# An antibody Fv meets a DUF6538 domain

Let's begin with the starting design, an antibody Fv, and how it sits on its target, a DUF6538 domain-containing protein from Pseudomonadota.

The target sequence: MAQPIKRGGIYWFRKRVPDDLQTVLSKREEKFSLKTRDPAEARILFARAAAEIEERWSNLRRGQMSLTHKQA

The starting design: VH: QVQLVQSGAEVKKPGASVKVSCRASGYTFTDHYISWVRQAPGQGLEWMGWIYPGDGDTDYSQKLQGRVTMTTDTSTNTVYMELRTLQSDDTAVYYCARLDEADRSGSDYNREVVWGQGTTVTVSS VL: DVVMTQSPLSLPVTLGQPASISCRSSQSNKLYDLFADDNWFQQGPGQSPRRLIYKASNRDSGVPDRFSGSGSGTDFTLKISRVEAEDVGVYYCMQDVLTPYTFGGGTKVEIK

The two are predicted to dock like this:
Amino acid sequence: MAQPIKRGGIYWFRKRVPDDLQTVLSKREEKFSLKTRDPAEARILFARAAAEIEERWSNLRRGQMSLTHKQA
Amino acid sequence: QVQLVQSGAEVKKPGASVKVSCRASGYTFTDHYISWVRQAPGQGLEWMGWIYPGDGDTDYSQKLQGRVTMTTDTSTNTVYMELRTLQSDDTAVYYCARLDEADRSGSDYNREVVWGQGTTVTVSS
Amino acid sequence: DVVMTQSPLSLPVTLGQPASISCRSSQSNKLYDLFADDNWFQQGPGQSPRRLIYKASNRDSGVPDRFSGSGSGTDFTLKISRVEAEDVGVYYCMQDVLTPYTFGGGTKVEIK
Repeated sequence: MAQPIKRGGIYWFRKRVPDDLQTVLSKREEKFSLKTRDPAEARILFARAAAEIEERWSNLRRGQMSLTHKQA
Repeated sequence: QVQLVQSGAEVKKPGASVKVSCRASGYTFTDHYISWVRQAPGQGLEWMGWIYPGDGDTDYSQKLQGRVTMTTDTSTNTVYMELRTLQSDDTAVYYCARLDEADRSGSDYNREVVWGQGTTVTVSS
Repeated sequence: DVVMTQSPLSLPVTLGQPASISCRSSQSNKLYDLFADDNWFQQGPGQSPRRLIYKASNRDSGVPDRFSGSGSGTDFTLKISRVEAEDVGVYYCMQDVLTPYTFGGGTKVEIK
């Protein structure tokens, strides 16, 4: 289960980008500060950010499948 | 007192490399990202990337990916920024900066923002 | 990349009068909005930048109370209630939510 990572007293979101999306996103990892020292707040913000990122990745995959379908 | 002291001005020809140093003092070096920001003459500020000295983790702006390398020496509390394959539009003042974020709760633990004095790099043929 | 758009680009002001600078971010998606924030920096002639405001409205240590910040989401404002001669310089907004961190184009404040 992914958890916030603490750096210098502040919690961070870090999550590996799946191989199929790394080229589209031009990055290997989603990484940003959750801007909090509170572990409980960090866990909540992590879960919210993760949900938004999964939705973005799902939408990108639907766009890729749509393009492949048209080409076929 | 938190201080960032940078190396001196450099004059380079196109195609060369430059390596700028930034020596930190007054805080726990391994606990904070160090960013590099440059400013071309008469222009605004451009974030180049950062390094976390605690583990050497880096992120670079996509514009500079492949040309920039940031490293640290924890024995001297020093960050290095190397920019390769210099062109005339790389002429700028290069700053290192500790850009801490405030806690959302309002606590300002380690909140001091500090900029180095800047290093002028001139790239001319 | 998040684009930060400042206005005006040039701001001549009379000593003792108020000044206002606006900044707008190009992002308004749900992820950015969770952490949307704004910082303001002041750069005097020949000097390194200095942070004035963080988290949209909090003054940094040692910043006079004539400086105030406001805004949320994508729209942010820096105000100087009574401009003093020492306030001359270029002001930048900055987002520190998503890398690459990005600055506004700057607003040059001058005494007219």

We number residues sequentially along each chain, without an antibody numbering scheme. Every structure and effect here comes from a prediction model, and real binding may differ.

The heavy chain meets a run of basic side chains. In CDR-H2, heavy Asp55, Asp57 and Asp59 between them form salt bridges with target Arg7, Arg14 and Lys31, while CDR-H3 reaches target Lys35 and Arg37. The light chain lays CDR-L1 against target Phe32 and a helical face running from Leu45 to Ile53.

We compare each variant with the best design so far, from which it is made.

## 1. Heavy p.Arg111Tyr and light p.Tyr32His

Neither heavy Arg111, in CDR-H3, nor light Tyr32, in CDR-L1, has a steady contact with the target. Our model suggests that replacing them enhances recognition, so we carry both replacements forward. Heavy Tyr111 grazes target Arg37, while light His32 stays clear. Removing a positive charge near an arginine may help, although such sparse contacts explain little.

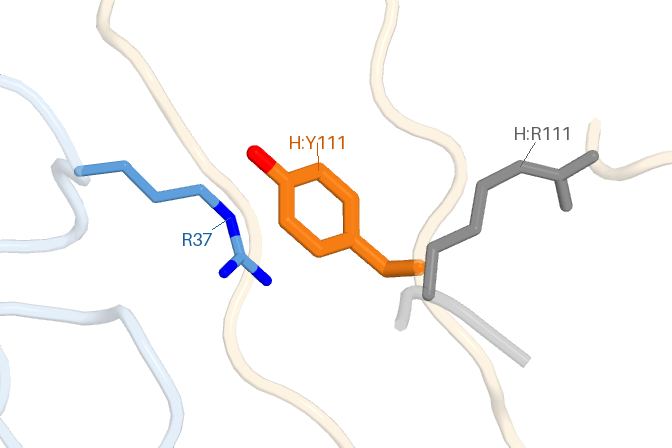
Heavy p.Arg111Tyr beside target Arg37, with the old side chain in gray, the new one in orange and target residues in blue. In every panel, a dashed line is a polar contact in that particular model; the text counts only contacts that most of the models share.

## 2. Heavy p.Trp50Leu, heavy p.Ala102His and light p.Leu34Trp

Heavy Trp50 rests on target Trp12, heavy Ala102 brushes target Ile10 and Lys35, and light Leu34 lies against target Leu45 and Arg48. With these replacements, the binder is predicted to hold the target less firmly. Heavy His102 meets target Lys35 and light Trp34 meets target Arg48 and Glu52, but heavy Leu50 loses contact. Giving up the packing between two tryptophans is one plausible cost.

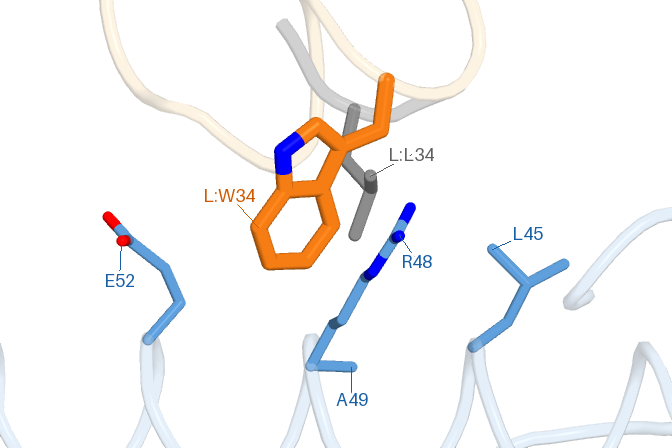
Light p.Leu34Trp among target Leu45, Arg48, Ala49 and Glu52.

## 3. Heavy p.Asp59Glu, heavy p.Arg104Ser and light p.Lys30Tyr

Heavy Asp59 pairs with target Lys31, and light Lys30 leans on target Glu52. Heavy Arg104 bridges to target Glu41, touches Lys35 and Leu45, and shares a backbone hydrogen bond with Lys35. When evaluated, the replacements hurt predicted binding. Light Tyr30 adds target Ile53, but heavy Glu59 only skims the target and heavy Ser104 lets go. New bonds elsewhere apparently fail to compensate.

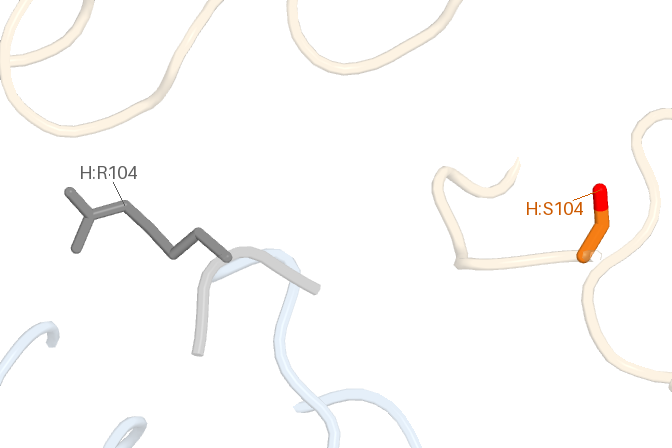
Heavy p.Arg104Ser, with the old binder laid onto the new pose and no target residue near enough to draw.

## 4. Heavy p.Asp55Trp and light p.Phe35Trp

Heavy Asp55 forms a salt bridge with target Arg7, and light Phe35 nestles among target Phe32, Leu34 and Leu45. Applied together, these replacements yield a far looser binder in the model. The variant cannot be placed reliably, so we have no contacts to read. Lost charge, crowding by the larger rings, or both could be responsible.

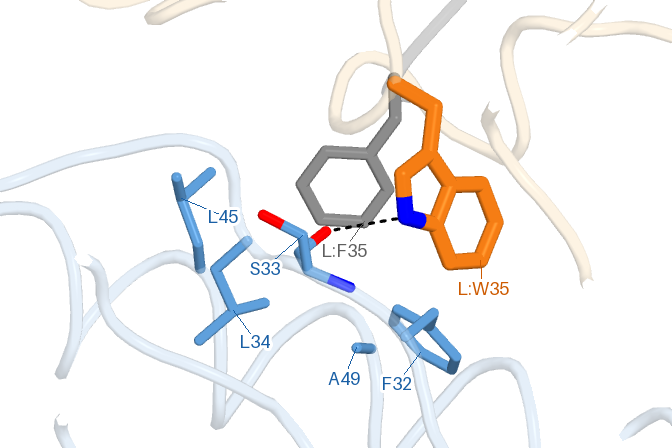
Light p.Phe35Trp with target Phe32, Ser33, Leu34, Leu45 and Ala49.

## 5. Heavy p.Asp57Tyr and heavy p.Ala102Gln

Heavy Asp57 bridges to target Arg7, Arg14 and Lys31, while heavy Ala102 sits at the edge of target Ile10 and Lys35. Should we make these replacements, recognition is expected to deteriorate. Heavy Tyr57 lies against target Arg7, Gly8 and Trp12 and hydrogen-bonds to Lys31, displacement of heavy Tyr33's contacts accompanies this, and heavy Gln102 hardly engages. A neutral ring probably makes a poor substitute for a carboxylate among positive charges.

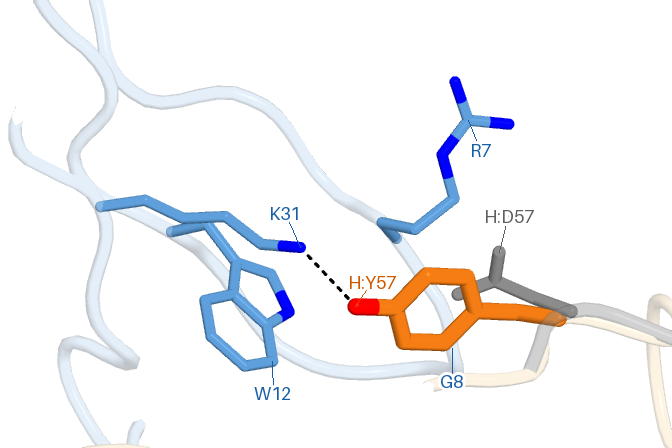
Heavy p.Asp57Tyr near target Arg7, Gly8, Trp12 and Lys31, with the old binder laid onto the new pose.

## 6. Heavy p.Asp55Ser and light p.Phe35Ile

We return to heavy Asp55, paired with target Arg7, and light Phe35, in its hydrophobic patch. The computed effect on binding is strongly unfavorable. Heavy Ser55 only grazes target Arg7, and neighboring heavy Asp57 loses its bridges to target Arg14 and Lys31. Light Ile35 retains only target Phe32. Smaller side chains seem to suit this pair no better than larger ones.

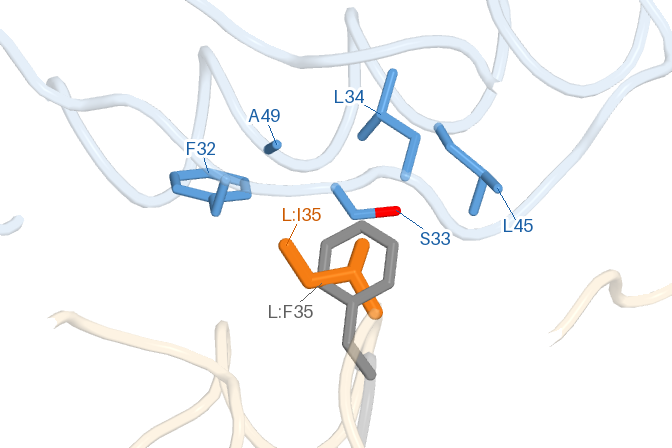
Light p.Phe35Ile with target Phe32, Ser33, Leu34, Leu45 and Ala49.

## 7. Heavy p.Tyr52Asp, heavy p.Asp59Pro and light p.Phe35Ser

Heavy Tyr52 lies on target Arg7 and hydrogen-bonds to the backbone of Gly8. Heavy Asp59 pairs with target Lys31, and light Phe35 covers target Phe32, Leu34 and Leu45. Our model suggests that these replacements severely hinder recognition. No dependable pose emerges. Two aromatic rings and a salt bridge partner go at once, so we cannot apportion the loss.

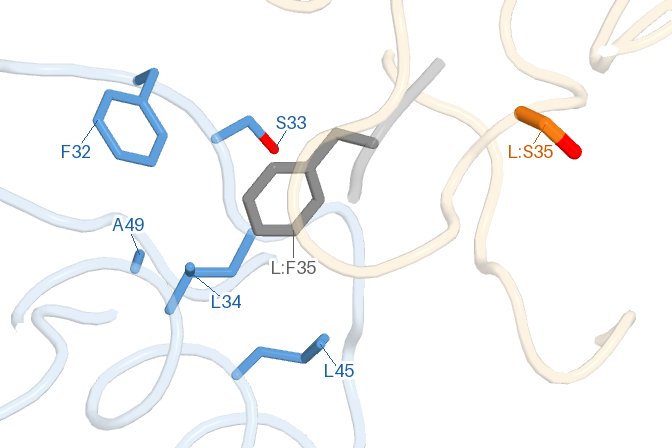
Light p.Phe35Ser, laid onto the earlier design's pose, with target Phe32, Ser33, Leu34, Leu45 and Ala49.

## 8. Heavy p.Asp57Ala and light p.Thr99Ser

Heavy Asp57 engages target Arg7, Arg14 and Lys31, whereas light Thr99, in CDR-L3, just reaches Lys31. With both replaced, the binder is expected to hold the target much less firmly. Its position on the target becomes uncertain. Since threonine to serine is a mild change at a marginal contact, the missing carboxylate is the likelier cause.

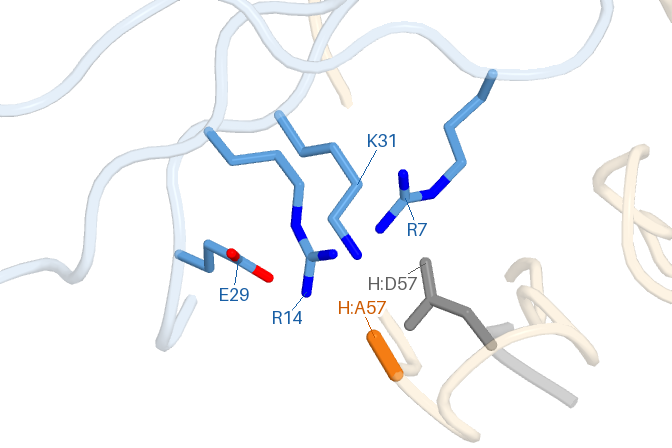
Heavy p.Asp57Ala with target Arg7, Arg14, Glu29 and Lys31.

## 9. Heavy p.Tyr33Thr and heavy p.Glu101Asp

Heavy Tyr33, in CDR-H1, hydrogen-bonds to target Arg7 and rests against it and Trp12. Heavy Glu101 touches target Ile10 and Ser33 and bridges to Lys35. On evaluation, the replacements help predicted binding, and this becomes the best design so far.

Heavy Thr33 keeps only target Trp12, and heavy Asp101 loses the bridge. Heavy Asp59 and Arg104 also give up contacts. However, heavy Trp50 and Thr58 now reach target Lys31, and heavy Asp57 presses against target Arg7. Perhaps the smaller side chains let CDR-H2 settle closer.

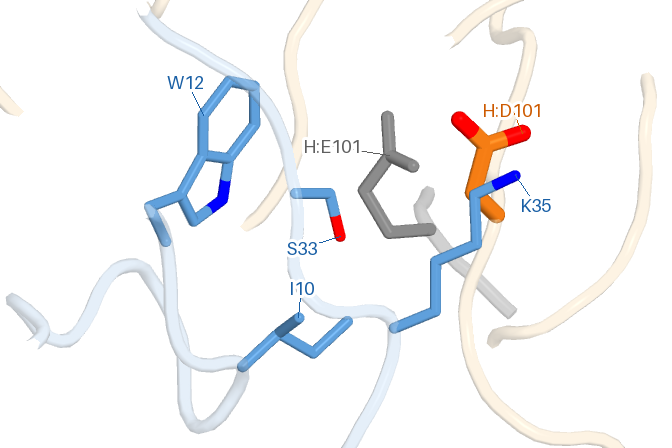
Heavy p.Glu101Asp with target Ile10, Trp12, Ser33 and Lys35.

## 10. Light p.Leu31Trp and light p.Asp96Ala

Light Leu31 sits against target Ala49 and Glu52, and light Asp96 forms a salt bridge with target Lys35. Applied to this binder, the replacements yield a much looser predicted complex. Light Trp31 reaches target Glu30, Phe32, Ile53 and Arg56, and the bridge disappears. The whole pose shifts, taking heavy Thr33 and Trp50 off target Trp12. The new ring may gain its contacts at the expense of the overall fit.

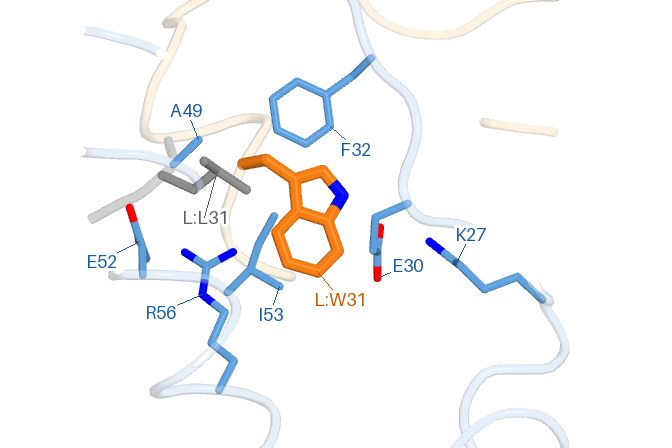
Light p.Leu31Trp with target Lys27, Glu30, Phe32, Ala49, Glu52, Ile53 and Arg56.

## 11. Heavy p.Asp101Glu, heavy p.Ala102Gly and light p.Pro100Ile

Heavy Asp101 skims target Ser33 and Lys35, heavy Ala102 rests on target Ile10, and light Pro100 makes no lasting contact. Should all three be replaced, recognition is predicted to improve, so we build on this variant.

The restored heavy Glu101 bridges to target Lys35 again. Heavy Gly102 touches only lightly, and light Ile100 stays off the target. Heavy Asp103 gains target Thr36, although CDR-L1 sheds some contacts. Glycine may help CDR-H3 adjust, but we cannot single out one replacement.

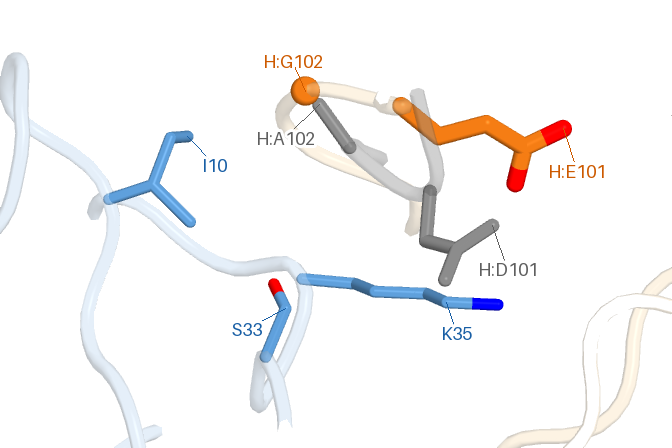
Heavy p.Ala102Gly and p.Asp101Glu with target Ile10, Ser33 and Lys35.

## 12. Heavy p.Tyr52Met and heavy p.Asp55Asn

Both old residues engage target Arg7, and heavy Tyr52 also bonds to the backbone of target Gly8. The modelled effect on binding is unfavorable. Heavy Met52 lies against target Arg7 and Trp12 without that hydrogen bond, heavy Asn55 forms no salt bridge, and heavy Asp57 releases target Lys31. Asparagine keeps aspartate's shape, which hints that the charge matters, though the lost tyrosine may contribute.

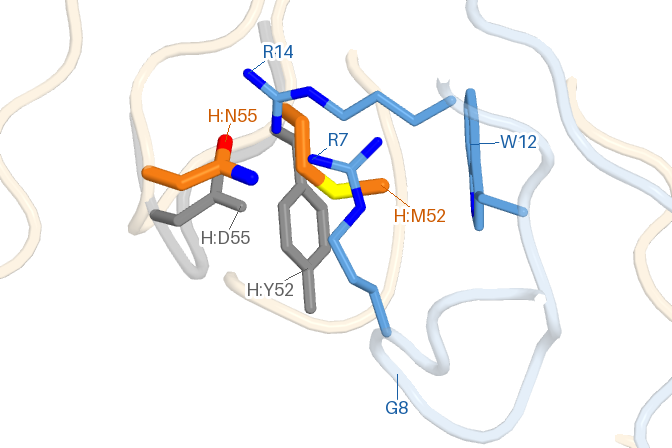
Heavy p.Tyr52Met and p.Asp55Asn with target Arg7, Gly8, Trp12 and Arg14.

## 13. Heavy p.Thr33Trp and heavy p.Asp103Trp

Heavy Thr33 touches target Trp12. Heavy Asp103 lies along target Thr36 and Arg37, bonding to the latter's backbone, close to the like charge of target Glu41. Our model suggests that the tryptophans hinder recognition. Heavy Trp33 keeps target Trp12, but heavy Trp103 contacts target Lys35, which loses its bridges to heavy Glu101 and light Asp37. The added bulk probably disturbs this polar network.

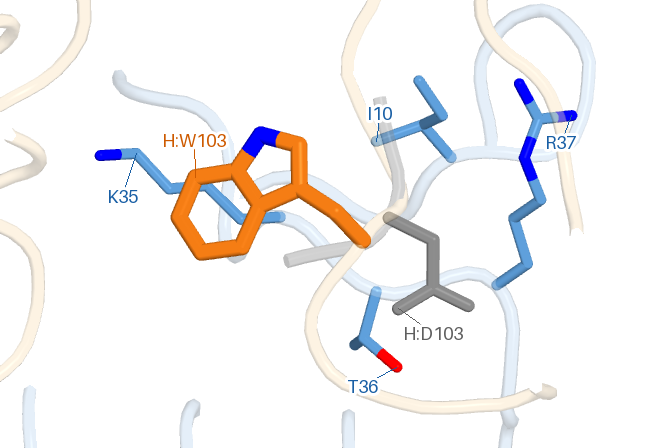
Heavy p.Asp103Trp with target Ile10, Lys35, Thr36 and Arg37.

## 14. Light p.Leu31Val and light p.Asp96Phe

Light Leu31 now covers target Ala49, Glu52 and Ile53, and light Asp96 still pairs with target Lys35. With these replacements, the binder's predicted hold is far weaker. Light Val31 touches target Phe32 and Glu52. Light Phe96 lies against target Lys35 and makes a backbone hydrogen bond, but offers no charge. As in variant 10, both poorer helix packing and the lost bridge are plausible causes.

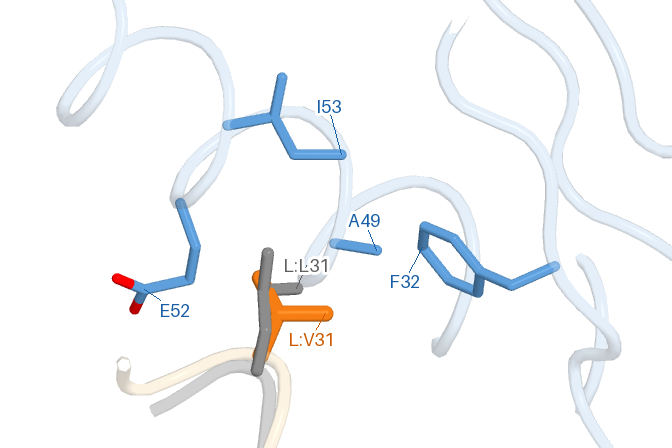
Light p.Leu31Val with target Phe32, Ala49, Glu52 and Ile53.

## 15. Heavy p.Glu101Ala, light p.Ala36Ser and light p.Thr99Asn

Heavy Glu101 bridges to target Lys35, which light Ala36 just brushes. Light Thr99 touches target Trp12 and Phe32 and bonds to the backbone of Ser33. On evaluation, the replacements neither appreciably help nor hurt predicted binding, and we do not keep them. Both new light residues preserve the old contacts. Heavy Ala101 rests on target Lys35, which loses its bridges to that position and to light Asp37. Those bridges therefore look dispensable here.

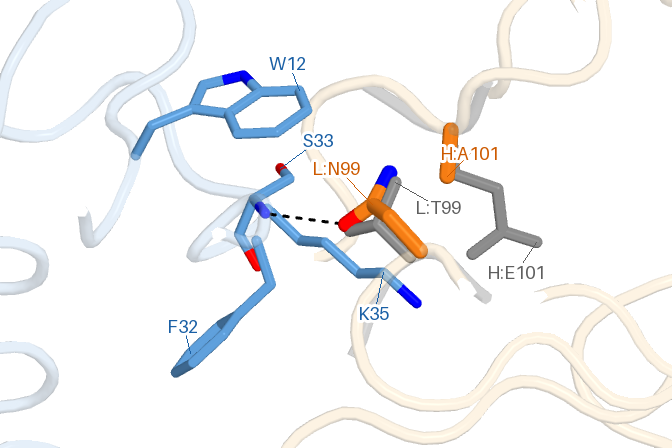
Light p.Thr99Asn and heavy p.Glu101Ala with target Trp12, Phe32, Ser33 and Lys35.

## 16. Heavy p.Asp31Thr, heavy p.Asp57Trp and heavy p.Asp103Leu

Heavy Asp31 touches target Gly8, and heavy Asp103 lines target Thr36 and Arg37. Heavy Asp57 bridges to target Arg7, Arg14 and Lys31, near the like charge of Glu29. Applied together, the replacements yield a looser binder in the model. Heavy Thr31 keeps its contact. Heavy Trp57 packs broadly and hydrogen-bonds to target Glu29, while heavy Leu103 meets target Ile10, Lys35 and Arg37. Extra packing apparently cannot repay the lost salt bridges and backbone hydrogen bond.

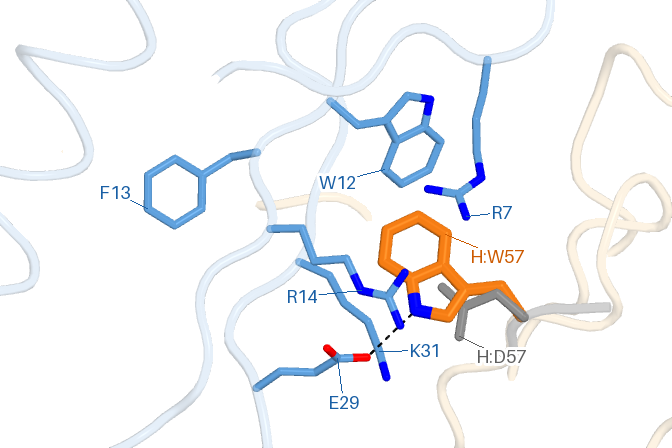
Heavy p.Asp57Trp with target Arg7, Trp12, Phe13, Arg14, Glu29 and Lys31.

## What this target wants

The best design overall is variant 11: VH: QVQLVQSGAEVKKPGASVKVSCRASGYTFTDHTISWVRQAPGQGLEWMGWIYPGDGDTDYSQKLQGRVTMTTDTSTNTVYMELRTLQSDDTAVYYCARLDEGDRSGSDYNYEVVWGQGTTVTVSS VL: DVVMTQSPLSLPVTLGQPASISCRSSQSNKLHDLFADDNWFQQGPGQSPRRLIYKASNRDSGVPDRFSGSGSGTDFTLKISRVEAEDVGVYYCMQDVLTIYTFGGGTKVEIK

It carries heavy p.Tyr33Thr, p.Ala102Gly and p.Arg111Tyr with light p.Tyr32His and p.Pro100Ile. It is predicted to bind far better than the starting design, with a confidently modelled interface.

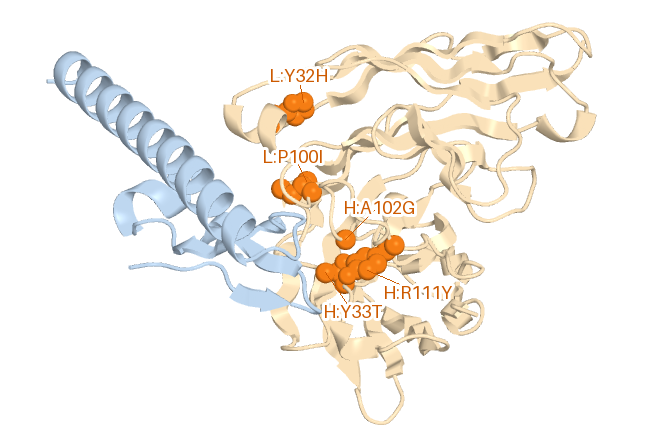
The final complex, with the target in pale blue, the binder in pale orange and side chains that differ from the start as orange spheres.

Every variant combines replacements, so advice on any single position is an inference. The predictions favor acidic side chains facing the target's basic ones: heavy Asp55 and Asp57 at target Arg7, Arg14 and Lys31, heavy Asp103 beside target Arg37, and light Asp96 at target Lys35. The bridge from heavy Glu101 seems optional.

They also favor hydrophobic residues that fit closely: light Phe35 on target Phe32, Leu34 and Leu45, light Leu31 on the helix, and heavy Trp50 on target Trp12. Heavy Tyr52 and Arg104 look worth keeping, as do small residues at heavy 33 and 102 and a tyrosine at heavy 111 to hydrogen-bond with target Arg37.

What the predictions disfavor is neutralizing those key aspartates, resizing light Phe35 or Leu31, or adding bulky rings simply to touch more of the target.